# Nanobody variants against a Desulfobulbus biotin/lipoyl-containing protein

The target is a biotin/lipoyl-containing protein from Desulfobulbus, and the sequence used here may be just one domain of it.

Target sequence: MNAISRYKVTVDGITYHVQVEDETGEVSEVRRSDQPAAEGGASGKTVEVRTHLPGNIYEVLCAEGDRVKKGETVVILEAMKMESPIYATEDGVVKSVEVSKGQTVTAGQVLVTLG

The site combines strand and loop residues, and the binder is a 120-residue nanobody (VHH).

Starting nanobody: QVQLQESGGGLVQAGGSLRLSCAASGRTSRLYAMAWFRQTPGKEREFVAAINIDDDEELYADSVKGRLTISRGNAKNTVSLQMNVLKPDDTAVYYCAAIRPSRHRVTFYWGQGTQVTVSS

Modelled complex:
């Protein structure tokens, strides 16, 4: 399974969005956070992004209407005192965000839907 | 970088017990947790249990609490899953996972899985 991690990295006061392929560690995109993401189309189906682990929502990194790429982090979950990024499973547009910062979730719970 | 080897799967009668084991090798110095997941054909991989390597904090799916127990093995970077009162619904491939955090990401390493089959 090919997953892509996204990070926010601040260098000399400038924050970047960095995209890394998890299997290889290869950086595939670097974009300043003050630039909009490239536009893409909706797929016409609803994809549910779920958590593998139970835990608490540490941070929500997307909003309704955002375009995301497969492997992009959309939510950070805290489980066992560890921040665990949750990735978009397909390219798409965020259709709904089902969770809020601080919310407790169970394994398999839907966090974000993509359309 | 991290290799995982599961063992202990097999065929067992309903109501019986099995103990699964998993050993992590390779670059294990920064492992934070180890976990068990399971998967039946046509379904998504399901979380079963996890254990923190440093403080032994345990985490379980609600569906398995009281029947399945994760624990540290005697060897370094080894975990076990004690499976009691097994039901046919527990039939699945059980995957061991190792969890390694870095500053801005968490990496899951997966084993090849071990088959558990529970017959009536």

Numbering runs sequentially along each chain, with no antibody scheme applied. On the target, the site takes in Ser5, Tyr7, Arg50, His52 to Pro54, Ala79 to Pro85, Tyr87 and Ala107. All structures and binding effects here are model predictions, and experiments might show something different. Each variant is built on the running best and compared with it, beginning with the starting nanobody, which has no reliable docked position.

## CDR3 and the target surface around His52

Carrying histidine 104 to proline in CDR3, the binder is predicted to attach about as firmly as before. Proline restricts the backbone and removes a hydrogen-bond donor, but neither version settles on the target, so there are no contacts to interpret. The starting design remains the running best.

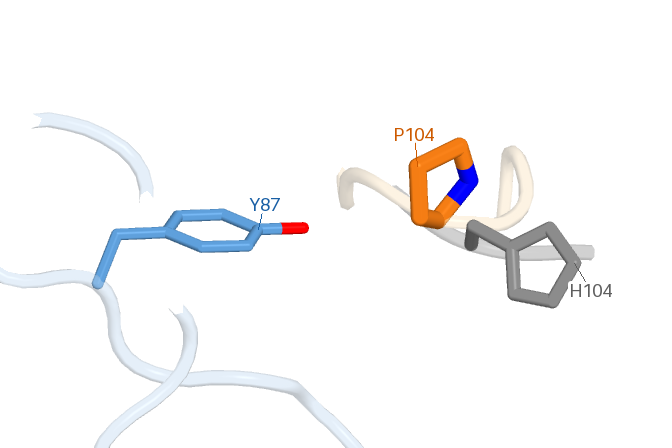
Histidine 104 to proline near the target's Tyr87, with the old side chain in gray, the new one in orange and target residues in blue. These views use one predicted model apiece and draw its polar contacts as dashes; the text follows the consensus of the predictions, so the two can differ.

The predicted effect of phenylalanine 108 to tyrosine, also in CDR3, is improved target engagement. The binder now takes a defined position, with its Tyr108 packed against the target's His52. The added hydroxyl may suit the partly polar surroundings of a histidine, although no hydrogen bond from it appears. This variant becomes the running best.

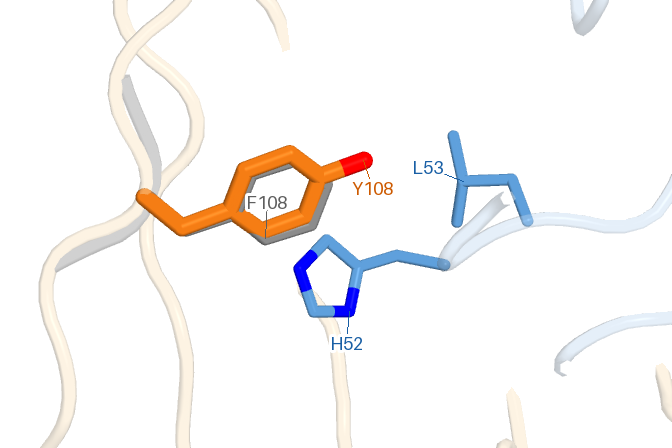
Phenylalanine 108 to tyrosine, with the target's His52 and Leu53.

The computed consequence of tyrosine 108 to methionine is weakened binding. Where the ring rested against the target's His52 there is now a flexible chain, and the model can no longer place the binder with confidence. A flat face probably matters at this spot. Tyr108 stays.

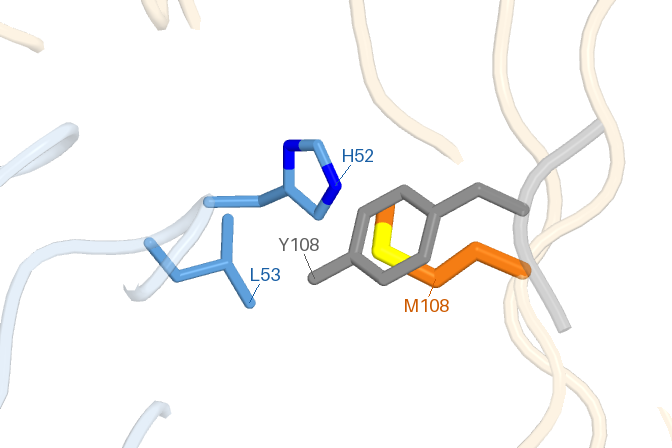
Tyrosine 108 to methionine, with the target's His52 and Leu53.

Changing tyrosine 108 to leucine should make binding weaker, by the model's estimate. Again the binder loses its defined position, and with it the packing on the target's His52. Leucine, methionine and the original phenylalanine all fall short of tyrosine, which suggests that hydrophobic bulk alone is insufficient. The mutation is dropped.

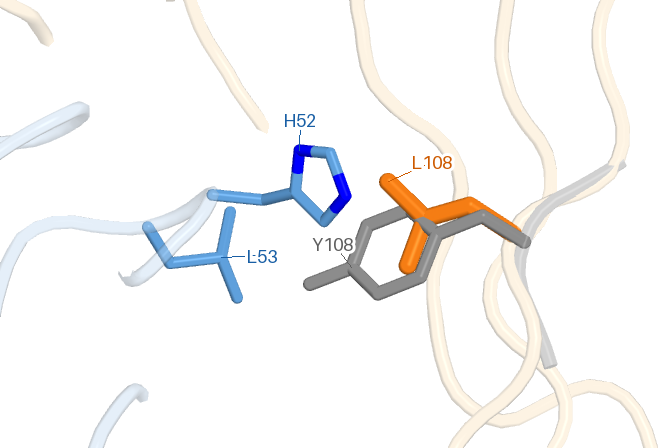
Tyrosine 108 to leucine, with the target's His52 and Leu53.

For tyrosine 32 to glutamine in CDR1, together with tyrosine 108 to tryptophan, the predicted call is no real difference. The binder's Tyr32 hydrogen-bonded to the backbone of the target's Ala79 and Met80 and packed on Met80 and Met82; glutamine keeps only the Met82 contact. Trp108 lies against the target's Leu53 instead of His52.

As the binder shifts, its Ala33 reaches Met80 and its Ile99 reaches Met82, while its Glu57 loses a salt bridge to Lys81. Tryptophan, like tyrosine, is aromatic with a polar group, which may be what position 108 needs, but the two mutations cannot be judged separately. Neither is kept.

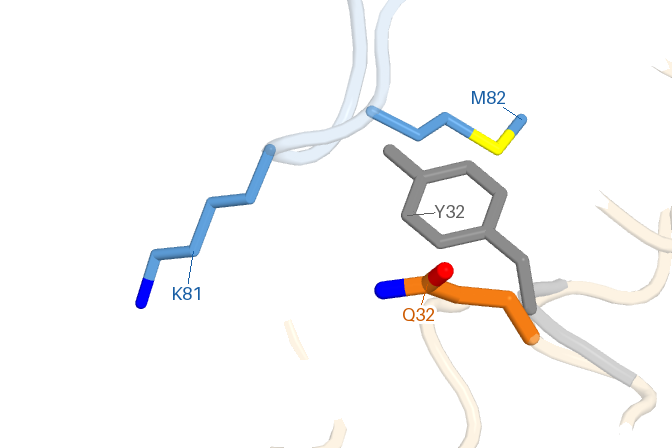
Tyrosine 32 to glutamine, with the target's Lys81 and Met82.

## The target's Met80 loop and the CDRs around it

With leucine 59 to tyrosine in CDR2, the binder is expected to hold the target with about equal firmness. Leucine packed on the target's Pro54 and Met80, whereas tyrosine contacts only Met80. The binder also loses the Tyr32 hydrogen bond to the Ala79 backbone, Ala50 packing on Met80 and the Asp55 salt bridge to Lys81. The contacts do not show what offsets these losses. Leu59 is retained.

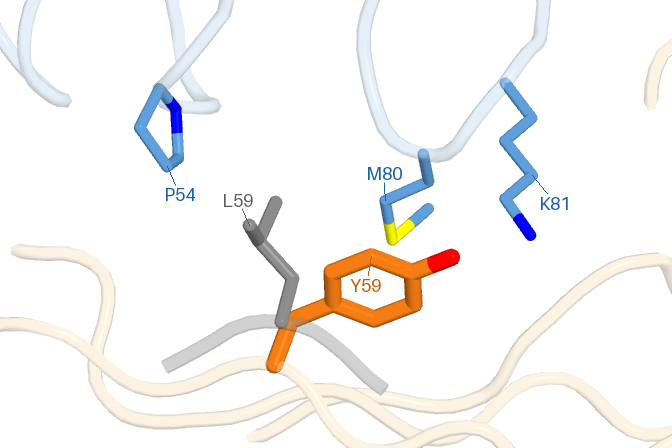
Leucine 59 to tyrosine, with the target's Pro54, Met80 and Lys81.

Modelled target engagement improves with proline 101 to methionine in CDR3. Proline made no lasting contact, while the longer, flexible methionine packs on the target's Met82. The binder's Ala33, Asn52 and Glu57 also close around Met80, although its Tyr32 loses the hydrogen bond to that residue's backbone. Better burial of the target's methionines is a plausible cause, and removing proline may also free the loop. Met101 joins the running best.

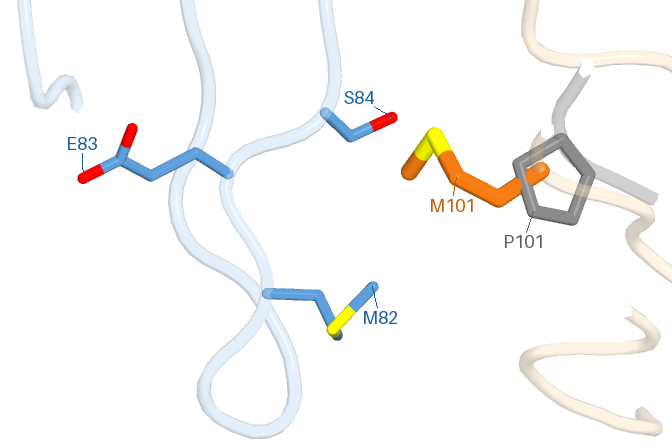
Proline 101 to methionine, with the target's Met82, Glu83 and Ser84.

The predicted consequence of isoleucine 51 to threonine in CDR2 is preserved binding. Either side chain only grazes the target's Met80, so a smaller, more polar residue probably gives up little. The binder moves and its Asp55 loses the salt bridge to Lys81, with no evident net cost. Ile51 stays.

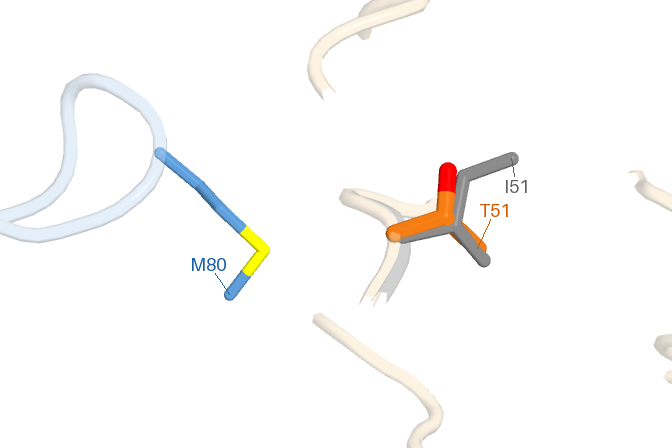
Isoleucine 51 to threonine, with the target's Met80.

Introducing alanine 50 to glutamate in CDR2 should make binding far weaker, according to the model. The binder's small alanine packed against the target's Met80, and the glutamate variant has no dependable docked position. A larger, charged group likely crowds this nonpolar contact and is costly to bury. The mutation is discarded.

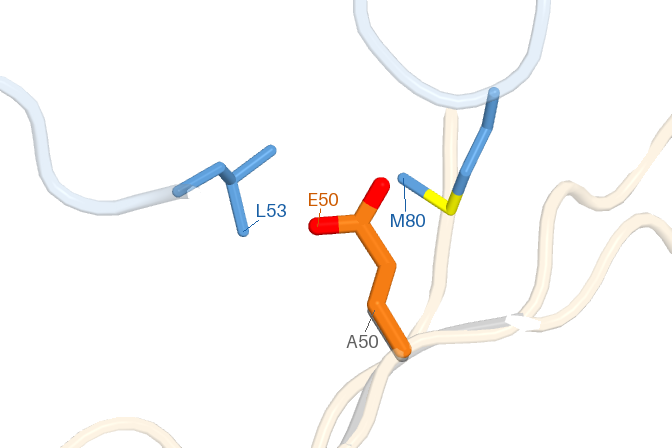
Alanine 50 to glutamate, with the target's Leu53 and Met80.

For isoleucine 99 to tryptophan in CDR3, the computed call is worse. Both residues pack on the target's Leu53, but the binder shifts, taking its Ala33 off Met80 and its Met101 off Met82. The large ring seems to pry neighbouring contacts apart while adding no new partner. Ile99 is retained.

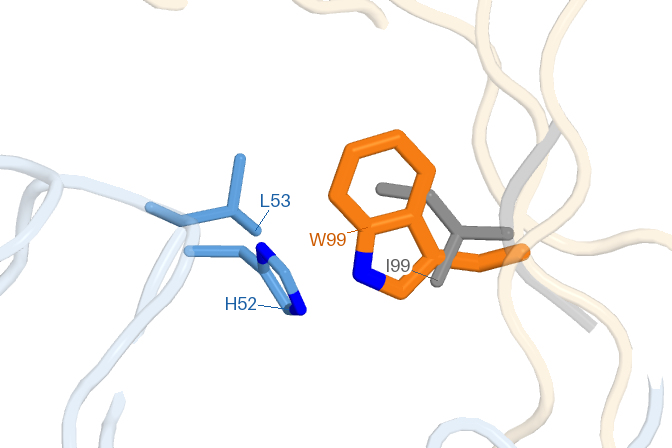
Isoleucine 99 to tryptophan, with the target's His52 and Leu53.

Carrying leucine 59 to tyrosine, now alongside Met101, the binder is predicted to attach more firmly. As before, tyrosine keeps the contact with the target's Met80 and gives up Pro54. This time the binder resettles so that its Tyr32 hydrogen-bonds to the Met80 backbone, its Met101 packs on Met80 and its framework Glu44 meets Arg50. The binder's Ala50 and Asn52 lose their packing on Met80, and Asn52 also loses a hydrogen bond to its backbone.

Met101 is the only sequence difference from the earlier tyrosine variant, so the value of Tyr59 appears to depend on it. Tyr59 is carried forward.

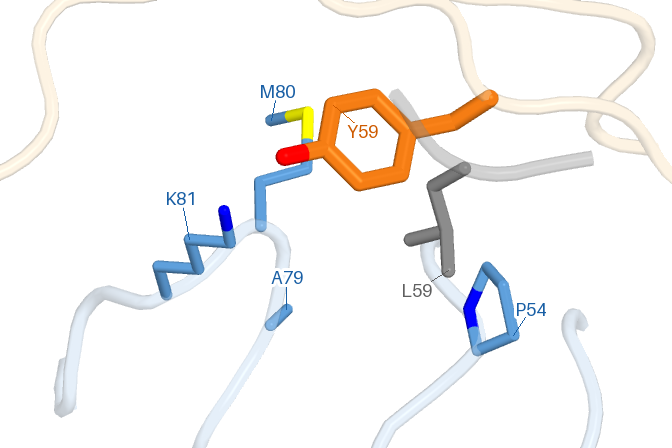
Leucine 59 to tyrosine, with the target's Pro54, Ala79, Met80 and Lys81.

The predicted effect of arginine 103 to leucine in CDR3 is greatly reduced engagement. Arginine formed a salt bridge with the target's Glu83, and leucine finds no stable partner. The loop also rearranges: the binder's Met101 leaves Met80 and Ser84, its Val106 trades packing on Tyr87 for Ser84, and its His104 gains a backbone hydrogen bond to Tyr87. Both the lost charge pair and the displaced loop may contribute. Arg103 stays.

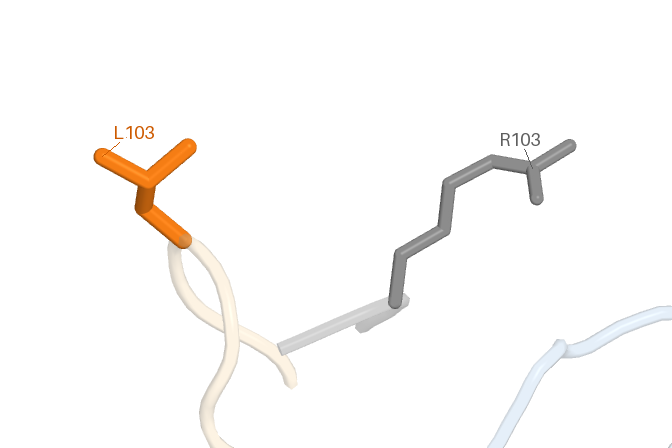
Arginine 103 to leucine, with no target residue close enough to be drawn.

The modelled consequence of tyrosine 59 to glycine is severely weakened binding. The ring that packed on the target's Met80 is gone, and the binder no longer docks convincingly. Since leucine and tyrosine both support that contact, the position probably needs a substantial side chain; glycine may also loosen the binder's backbone. Tyr59 is retained.

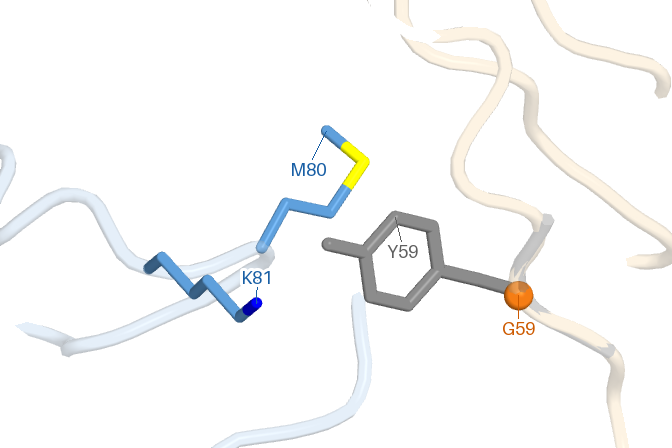
Tyrosine 59 to glycine, with the target's Met80 and Lys81.

Changing isoleucine 99 to threonine is expected to make binding much weaker. In the current running best, Ile99 only brushes the target's Met80, yet the threonine variant cannot be placed reliably. So light a contact does not explain the loss. Taken with the tryptophan result, it suggests that a medium-sized nonpolar residue here helps support CDR3. The mutation is dropped.

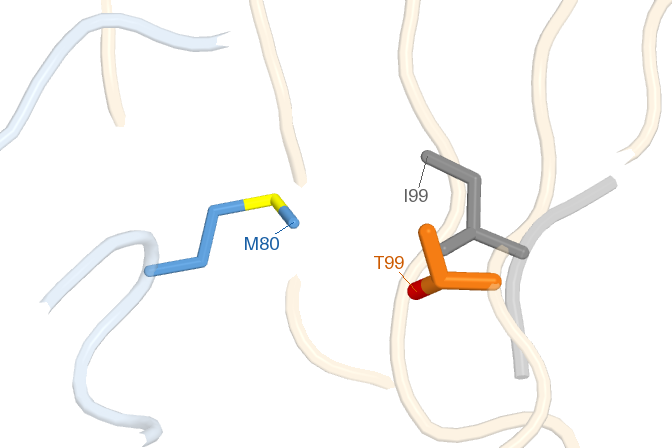
Isoleucine 99 to threonine, with the target's Met80.

## CDR3 along the target's Met82 to Tyr87 strand, and the other loops

For serine 102 to glutamine in CDR3, the predicted call is far worse. Serine sat lightly against the target's Met82, Glu83, Ser84 and Pro85, while glutamine holds no steady contact. The binder's Met101 comes off Met80 and Ser84 and its Arg103 loses the salt bridge to Glu83, with only Val106 gaining packing on Ser84. A small residue probably lets the loop lie close to the strand. Ser102 stays.

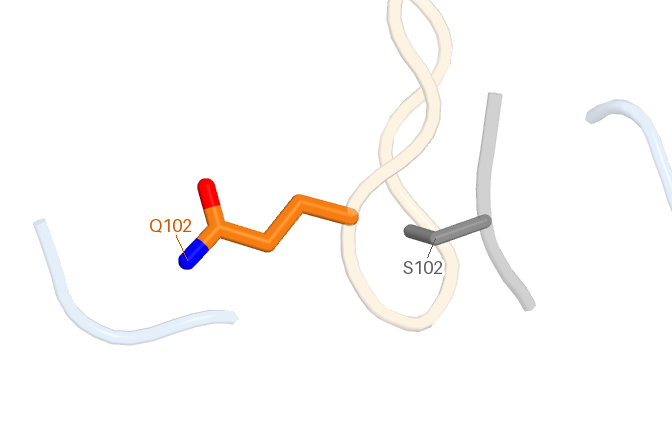
Serine 102 to glutamine, with no target residue close enough to be drawn.

Carrying threonine 28 to isoleucine in CDR1 and valine 106 to threonine in CDR3, the binder is predicted to attach more firmly. Position 28 makes no steady contact before or after. Like valine, Thr106 packs on the target's Pro85 and makes a backbone hydrogen bond to Tyr87. It gives up packing on Tyr87 but adds hydrogen bonds to Ser84 and the Pro85 backbone. Meanwhile the binder's Met101 moves from Met80 to Ala79.

Threonine offers valine's branched shape plus a hydroxyl, which suits a strand with exposed polar groups. That makes it the likelier contributor, though no variant separates the two mutations. Both enter the running best.

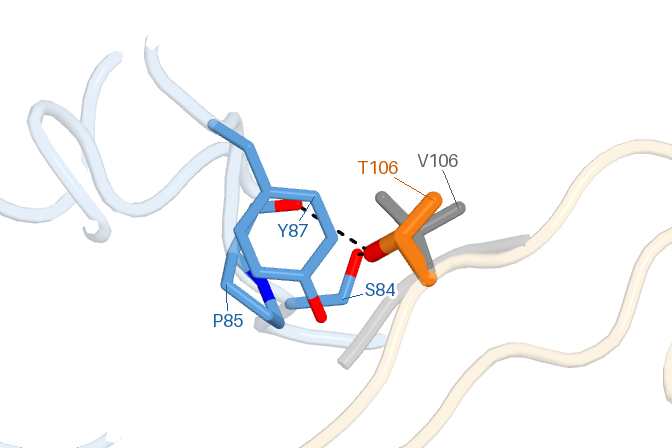
Valine 106 to threonine, with the target's Ser84, Pro85 and Tyr87.

On this new background, arginine 103 to leucine greatly reduces modelled engagement. Arginine here only skims the target's Met82, Glu83 and Pro85, and leucine has no lasting contact, so a lost salt bridge cannot be the whole explanation. The binder's Thr106 loses its packing and hydrogen bond at Pro85, and its Met101 leaves Ala79. Its Ile99 gains Leu53, and its His104 again forms a backbone hydrogen bond to Tyr87. Both leucine variants suggest that arginine helps keep CDR3 aligned along the strand. Arg103 is retained.

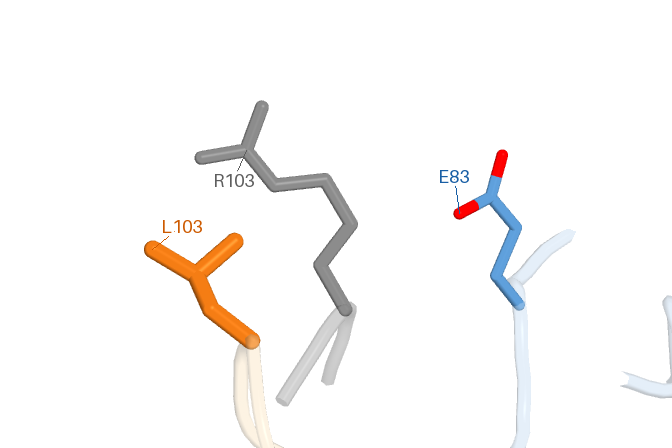
Arginine 103 to leucine, with the target's Glu83.

The predicted consequence of leucine 31 to arginine in CDR1, combined with histidine 104 to tyrosine, is weakened binding. Leu31 had no steady partner, and arginine just reaches the target's Met82. His104 made a backbone hydrogen bond to the target's Ser5 and packed on Tyr7; tyrosine replaces these with a backbone hydrogen bond to Tyr87.

The binder's Tyr32 loses its hold on Met80 and Met82. That may outweigh the gains, which are binder Phe47 packing on Ala107, Asn52 hydrogen-bonding to the Met80 backbone and Asp55 pairing with Lys81. Neither mutation can be blamed alone, and neither is kept.

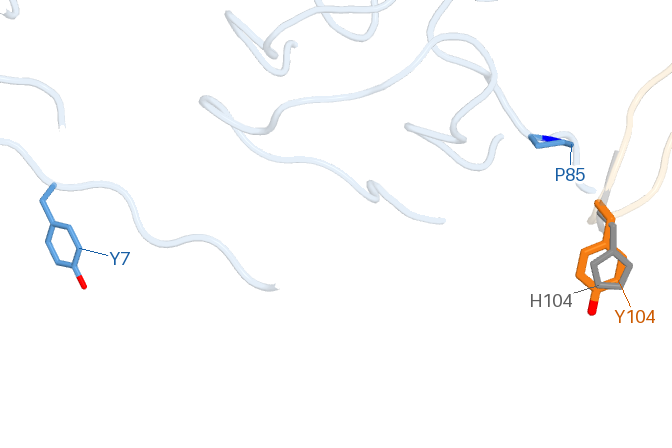
Histidine 104 to tyrosine, with the target's Tyr7 and Pro85.

Adding aspartate 56 to glycine in CDR2 should leave binding about the same, by the model's estimate. Neither residue makes steady contact with the target, which probably explains why removing the charge matters little. The running best is unchanged.

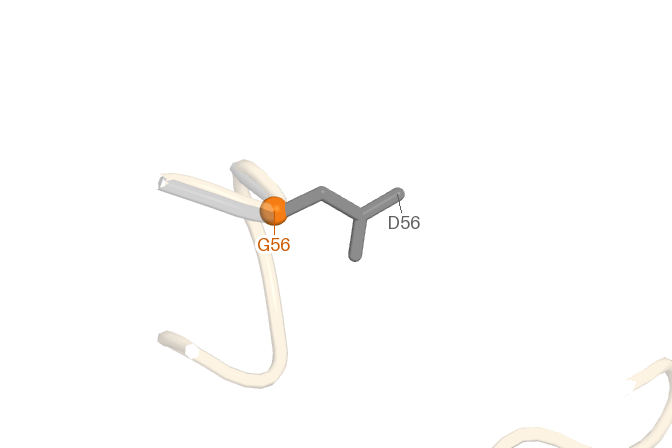
Aspartate 56 to glycine, with no target residue close enough to be drawn.

## The whole interface

The overall best design carries threonine 28 to isoleucine, leucine 59 to tyrosine, proline 101 to methionine, valine 106 to threonine and phenylalanine 108 to tyrosine. It is predicted to bind far better than the start, with a confidently modelled interface.

Final nanobody: QVQLQESGGGLVQAGGSLRLSCAASGRISRLYAMAWFRQTPGKEREFVAAINIDDDEEYYADSVKGRLTISRGNAKNTVSLQMNVLKPDDTAVYYCAAIRMSRHRTTYYWGQGTQVTVSS

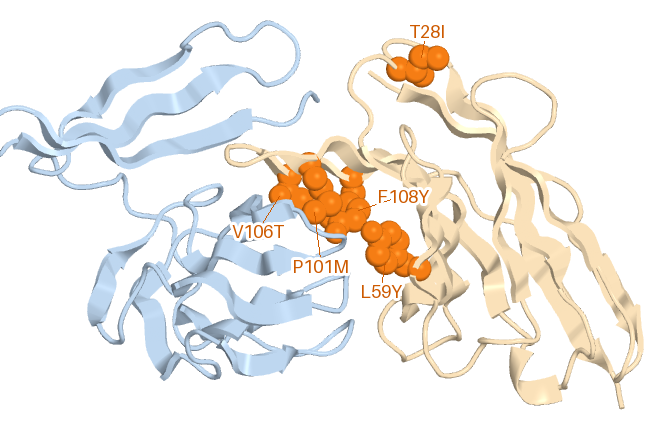
The whole final complex, with the target in pale blue, the binder in pale orange and the side chains that differ from the start as orange spheres.

The predictions favor a close, largely nonpolar cover for the target's Met80 and Met82. The binder's Tyr32, Ala33 and Tyr59 surround Met80, with Tyr32 also bonding to its backbone and packing on Met82. A long, flexible side chain at binder position 101 covers Ala79, Met82 and Ser84, and tyrosine at 59 shows its advantage only once that methionine is present.

At the target's His52 and Leu53, the predictions favor an aromatic residue with a polar group at binder position 108, best supported for tyrosine. The framework helps, with Phe37 and Trp110 on His52 and Phe47 on Leu53 and Pro54. The binder's Glu44 and Glu57 form salt bridges with Arg50 and Lys81, although these acidic positions are untested by mutation.

Along the target's strand, the modelled fit favors a small, hydrogen-bonding threonine at binder position 106, with His104 reaching Ser5 and Tyr7; the evidence for both comes from paired mutations. It also favors keeping a medium-sized nonpolar residue at 99, a small one at 102 and arginine at 103, even though their direct contacts can be slight.

The binder changes to avoid, on these predictions, are glutamate at 50, glycine at 59, tryptophan or threonine at 99, glutamine at 102, leucine at 103 and non-aromatic side chains at 108. Positions 51 and 56 tolerate the substitutions tried, with no predicted gain.